Side-chain swaps in a minibinder against PhnG

The target was the phosphonate C-P lyase system protein PhnG from Desulfobacterales.

Target sequence: MNFQENSAINIDRQKWMALLGGASIKDLETEKKRLDPDIDWNFIIKPEVGLLMVQSDADGSHPAFNLGEMSVTKCVLEVKGHYLGYAMILGSDLVHAELAALFDGLLQHPDYRDDLKENLIDTLAEKQLKKDRSLEKDVTNTTVEFFTLKRGE

Starting binder sequence: SREYSEKEIEAARDLARELYEQLKARNGGKPISEQLKAQVRAVVADFQGMDPEFVEELLDDVVDVVLNQ

In silico complex, binder last:
Amino acid sequence: MNFQENSAINIDRQKWMALLGGASIKDLETEKKRLDPDIDWNFIIKPEVGLLMVQSDADGSHPAFNLGEMSVTKCVLEVKGHYLGYAMILGSDLVHAELAALFDGLLQHPDYRDDLKENLIDTLAEKQLKKDRSLEKDVTNTTVEFFTLKRGE
Amino acid sequence: SREYSEKEIEAARDLARELYEQLKARNGGKPISEQLKAQVRAVVADFQGMDPEFVEELLDDVVDVVLNQ
């Protein structure tokens, strides 16, 4: 159960959605400018800030705690009448959620998929890899508890 | 797999209803494809933090209600 069987298609979408959510807005806006301005897409749910209730599933003496609230921005849109793109981005950046949802929809479309993978997703993946290596190096040279303490809020 | 409150379940159904109604309207009243229905379930599962299998079962009757209107 658990892990062995994966779908490359499902895993690919999970990966690009994570990359889009962590991308800088400048990178997303730059790629947006490369797109054909006449692409047919429409909002289903316009970018909207909501609250995410965060609970710990820590078992034992405290099964449900840390009812912290975090802002999330959600967006759903339809690309060319066939693809539903969506995003849920931590924070309150409406433009980030819109762009992430748009690219999620376009990455499913065969006419845009390869171009966007090459020009946006691969670039974001390289940037994320550099961040991960830099953070790993910093953790080796700095206190790991900093990140652990922030998780408990 | 955690248990979901009645509020969480109703919010998920409300979100699904909204998505299906808007997609139906944009499709000129024509049937929504099974692929698009699956995509709606994915949105609901992610937005509500629910197991995809639970959402699939939860939303079967929402599809019936929307189609019967």

None of these binders was made or tested, and all structures and binding effects were computed.

The first variant changed valine 43 to isoleucine in binder helix 2, where the valine had rested against target Tyr86. A large improvement in binding was predicted, and this variant became the current lead. Ile43 reached target Val76 and Leu84 as well as Tyr86, suggesting that its extra carbon filled a hydrophobic gap. Binder Leu36 also met target Leu84, while binder Gln39 lost a hydrogen bond to target Gln108.

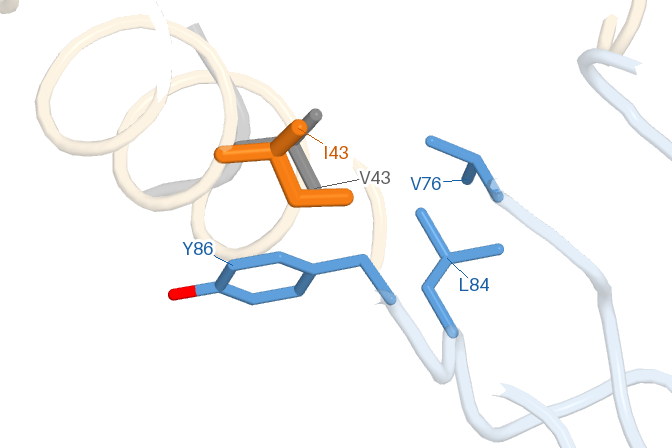
Valine 43 to isoleucine, with the old side chain gray, the new one orange, and target Val76, Leu84 and Tyr86 blue. The close-ups each come from a single predicted structure, whose polar contacts are dashed; a bond that most other predictions lack is treated as absent in the text.

Leucine 23 to serine replaced a helix 1 residue that touched target Ile44 and Leu84. Predicted engagement with the target weakened, so leucine stayed. Ser23 hydrogen-bonded to target Glu78 in a shifted pose, but this polar contact probably could not repay the lost hydrophobic packing.

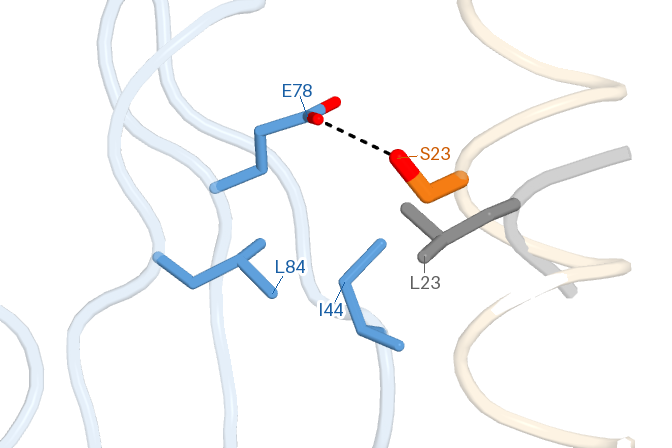
Leucine 23 to serine, with target Ile44, Glu78 and Leu84.

Leucine 23 to lysine was paired with phenylalanine 47 to arginine. Leu23 had covered target Ile44 and Leu84, and Phe47, in helix 2, had lain against target Lys74, Val76, Tyr86, Ala87 and Met88. The pair was computed to be strongly destabilizing for binding and was dropped. The binder could not be placed reliably. Positive charges presumably suited these largely nonpolar patches poorly, though neither swap could be blamed alone.

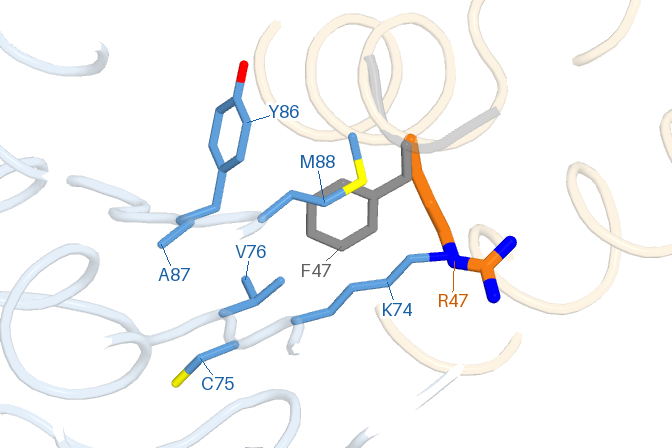
Phenylalanine 47 to arginine, overlaid on the earlier pose, with target Lys74, Val76, Tyr86 and Met88.

Glutamine 39 to valine altered a helix 2 residue that leaned on target Leu84 and hydrogen-bonded to its backbone. The complex was predicted to be much looser than with the current lead, and glutamine was kept. No dependable pose emerged, possibly because the valine side chain could not supply that bond.

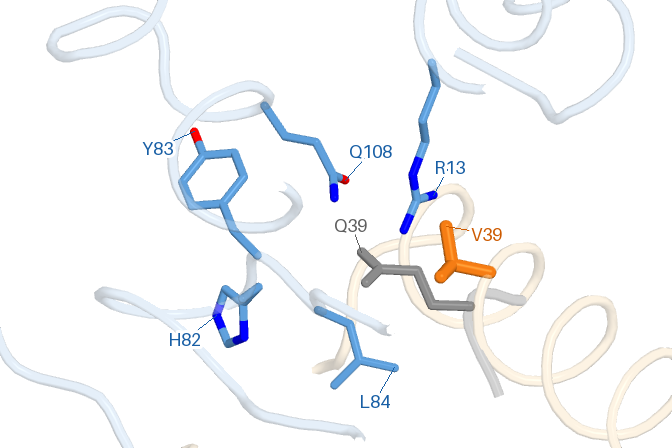
Glutamine 39 to valine, with target His82, Leu84 and Gln108.

Glutamine 39 to phenylalanine put an aromatic ring in place of the same amide beside target Leu84. Following this swap, predicted binding was greatly reduced, and the current lead stood. The binder's placement was uncertain, but the ring likely added bulk without replacing the hydrogen bond.

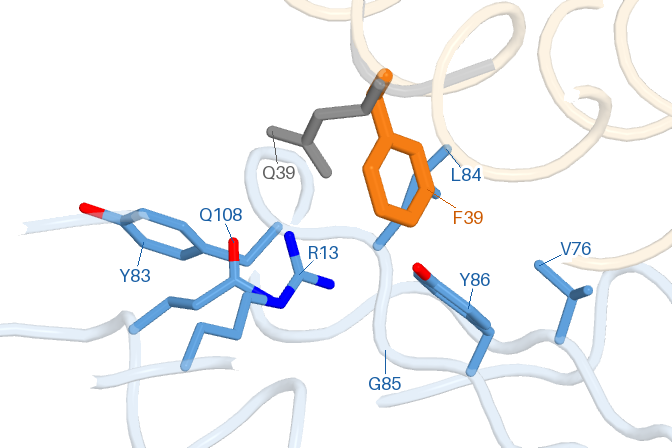
Glutamine 39 to phenylalanine, overlaid on the earlier pose, with target Arg13, Leu84 and Tyr86.

Arginine 26 to proline in helix 1 came with alanine 42 to isoleucine in helix 2. Arg26 had touched target Asn42 and formed a salt bridge with target Glu78, while Ala42 only grazed target Tyr86. The combination was a large predicted loss for binding and was discarded. It gave no trustworthy pose. Proline removed the charge and may have distorted the helix, although the bulkier isoleucine could also have contributed.

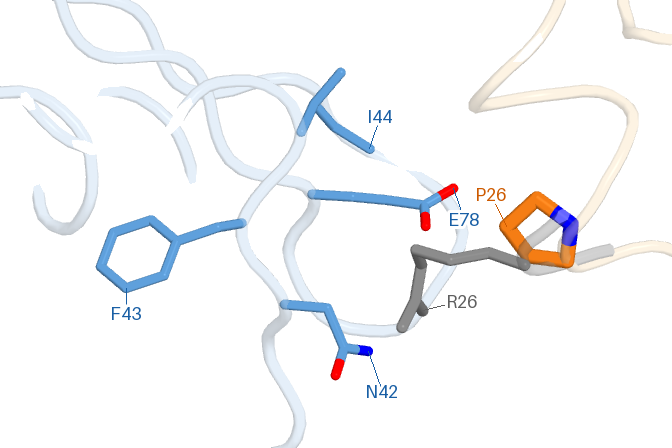
Arginine 26 to proline, with target Asn42, Ile44 and Glu78.

Aspartate 46 to leucine removed a helix 2 carboxylate that sat against target Tyr86 and hydrogen-bonded to it. A severe impairment of binding was predicted, so aspartate remained. The new contacts could not be assigned, but loss of the hydrogen bond was a plausible cause.

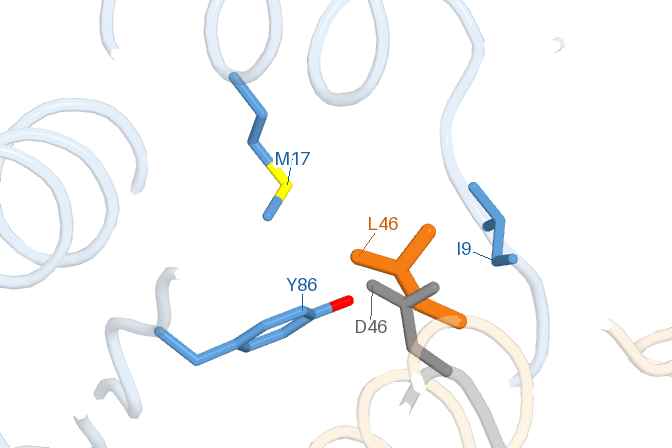
Aspartate 46 to leucine, with target Ile9, Met17 and Tyr86.

Aspartate 46 to valine exchanged the same partner of target Tyr86 for a short, branched side chain. Modelled engagement faded sharply, and the swap was not kept. Val46 still touched Tyr86 without the hydrogen bond, suggesting that a small nonpolar contact was an inadequate substitute. Binder Arg26 also traded target Asn42 and the Glu78 salt bridge for target Ile44 and the Phe43 backbone.

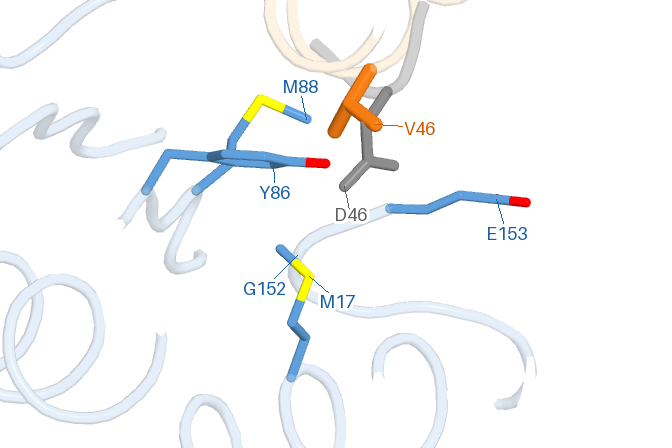
Aspartate 46 to valine, with target Met17, Tyr86 and Met88.

Aspartate 46 to arginine reversed the charge beside target Tyr86. This was predicted to destabilize binding greatly, leaving the current lead in place. No reliable arrangement was found. A long, flexible cation may have been unable to replace the aspartate's interaction with the tyrosine.

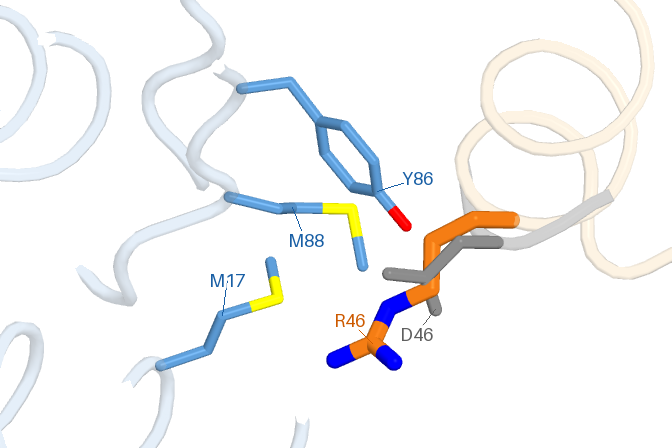
Aspartate 46 to arginine, with target Met17, Tyr86 and Met88.

Glutamine 39 to leucine replaced the amide bonded to target Leu84 with a nonpolar group of similar size. The complex was expected to be far looser than with the current lead, and the variant was set aside. Its pose was unresolved, as with valine and phenylalanine, which pointed to the missing hydrogen bond more than to size.

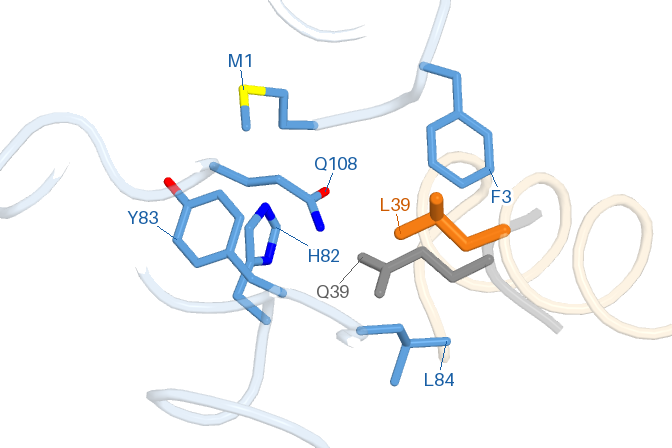
Glutamine 39 to leucine, with target His82, Leu84 and Gln108.

Glutamine 22 to lysine changed a helix 1 residue lying against target Ile44. After this swap, predicted binding was enhanced, and the variant became the current lead, carrying Lys22 and Ile43. The lysine lay against the same target residue, so the contacts did not explain the gain.

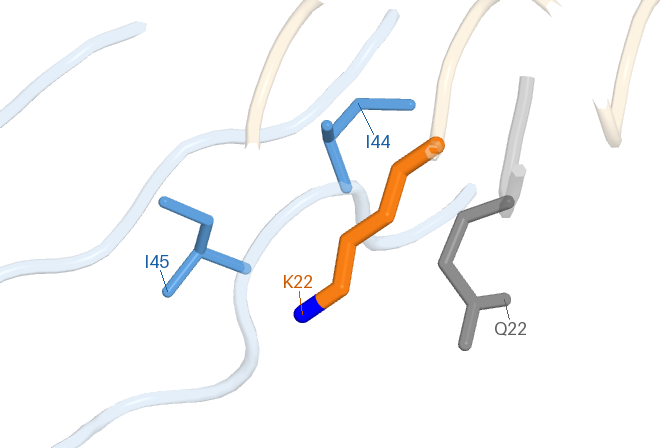
Glutamine 22 to lysine, with target Ile44 and Ile45.

Glutamine 39 to arginine replaced a side chain that now hydrogen-bonded to the backbones of target His82 and Leu84. The swap was a predicted loss for binding and was not retained. Arg39 kept the Leu84 bond, gained one to target Gln108 and formed a salt bridge with target Asp104. However, it pressed against target Arg13 in a shifted pose, and repulsion between the like charges may have outweighed those additions.

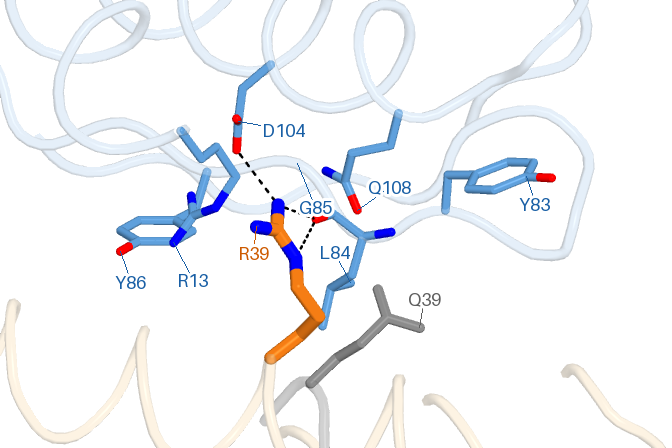
Glutamine 39 to arginine, with target Arg13, Leu84, Asp104 and Gln108.

Alanine 42 to glutamate was combined with aspartate 46 to tyrosine, one turn along helix 2. Ala42 had no consistent target contact, and Asp46 had been hydrogen-bonded to target Tyr86. An improvement in binding was predicted, and both swaps entered the current lead. Glu42 touched target Ile9 and Tyr86 and formed a salt bridge with target Arg13. Tyr46 lay against target Met17 and Tyr86, and binder Gln39 regained its bond to target Gln108. Charge pairing, the broad aromatic contact or both probably more than offset the lost aspartate bond.

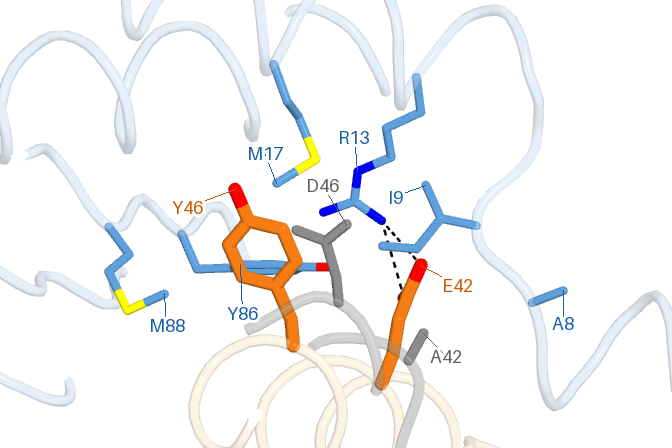
Alanine 42 to glutamate and aspartate 46 to tyrosine, with target Ile9, Arg13, Met17 and Tyr86.

Serine 5 to threonine altered a binder loop residue with no lasting target contact. Predicted engagement remained about steady, and serine was kept. Threonine also stayed off the interface, which likely explained the result.

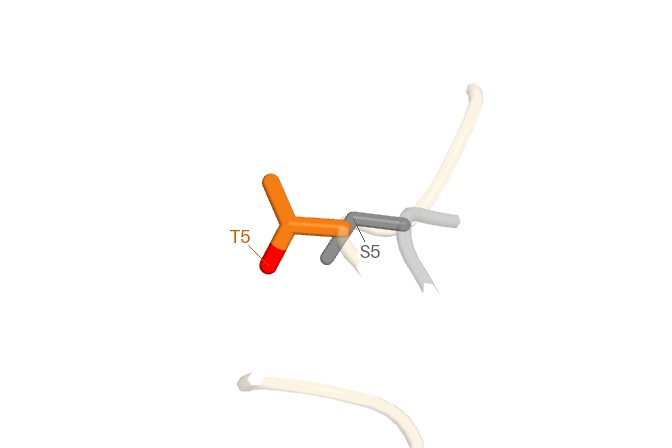
Serine 5 to threonine, with no target residue near enough to draw.

Glutamine 39 to valine was then repeated on the current lead, where the glutamine hydrogen-bonded to target Gln108 and the Leu84 backbone. The swap was computed to destabilize binding and was dropped. Val39 still touched Leu84 but made neither bond, again suggesting that packing alone was insufficient here.

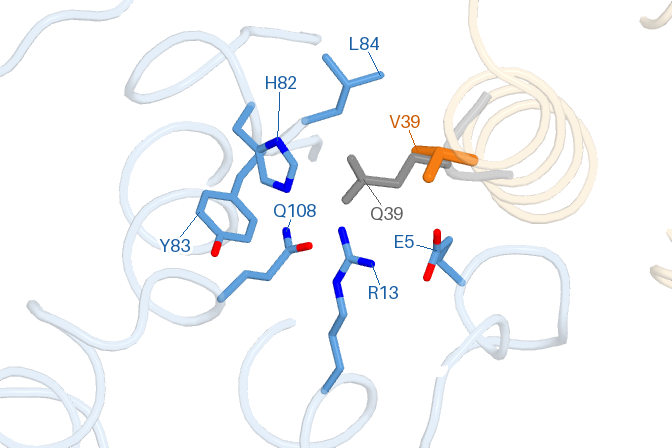
Glutamine 39 to valine, with target Arg13, Leu84 and Gln108.

Arginine 41 to lysine in helix 2 accompanied glutamate 56 to arginine in helix 3. Arg41 had no stable target partner, and Glu56 only brushed target Phe3. The complex was predicted to be about as tight as with the current lead, which was retained. Neither new residue held a contact, so both probably faced solvent.

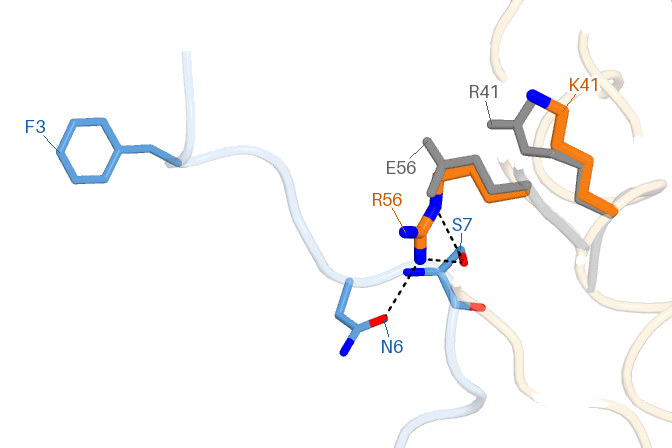
Arginine 41 to lysine and glutamate 56 to arginine, with target Phe3, Asn6 and Ser7.

Lysine 22 to glutamine and tyrosine 46 to aspartate restored two starting residues. Lys22 had touched target Ile44 and bonded to its backbone, and Tyr46 had contacted target Met17 and Tyr86. Following these swaps, predicted binding was reduced, and neither was carried forward. Gln22 touched Ile44 without the bond, while Asp46 regained its Tyr86 bond but did not reach Met17. The pose shifted, and binder Arg26 exchanged its salt bridge with target Glu78 for a bond to the target Phe43 backbone. Glu42 alone apparently could not sustain the gains, though the two reversions could not be separated.

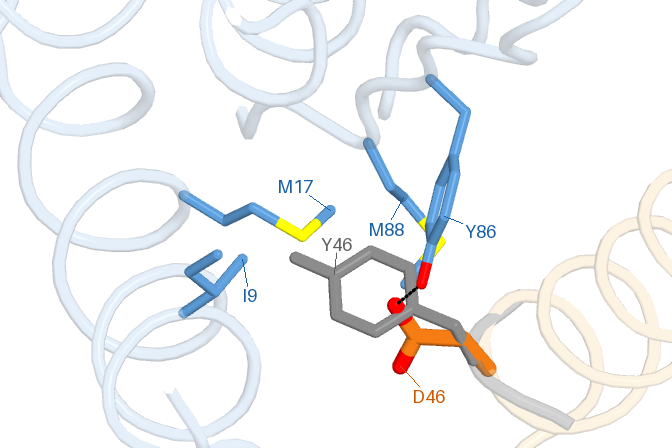
Tyrosine 46 to aspartate, with target Ile9, Met17 and Tyr86.

The best design carried Lys22, Glu42, Ile43 and Tyr46. It was predicted to bind far better than the starting binder, with a confidently modelled interface.

Final binder sequence: SREYSEKEIEAARDLARELYEKLKARNGGKPISEQLKAQVREIVAYFQGMDPEFVEELLDDVVDVVLNQ

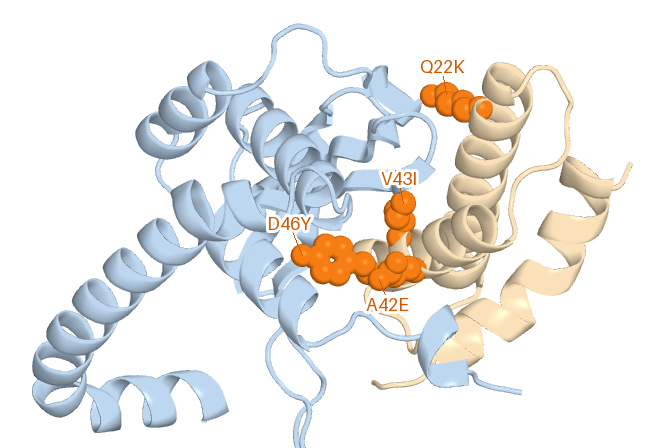
The final complex, with the target pale blue, the binder pale orange and the changed side chains as orange spheres.

Overall, the predictions favored a hydrophobic core on the binder: Ile43 and Phe47 over the target strands around Val76 and Tyr86, and Leu23 against target Ile44 and Leu84. Around it they favored binder Gln39 for hydrogen bonding to the target Leu84 backbone, Lys22 beside target Ile44, and Arg26 paired with target Glu78, although position 26 was never changed alone. An acidic residue at binder position 42, facing target Arg13, was favored together with tyrosine at 46, against target Met17 and Tyr86. They disfavored serine at 23, nonpolar residues or arginine at 39, and leucine, valine or arginine at 46, along with positive charges at both 23 and 47, and proline at 26 combined with isoleucine at 42. The swaps at 5, 41 and 56 made little predicted difference.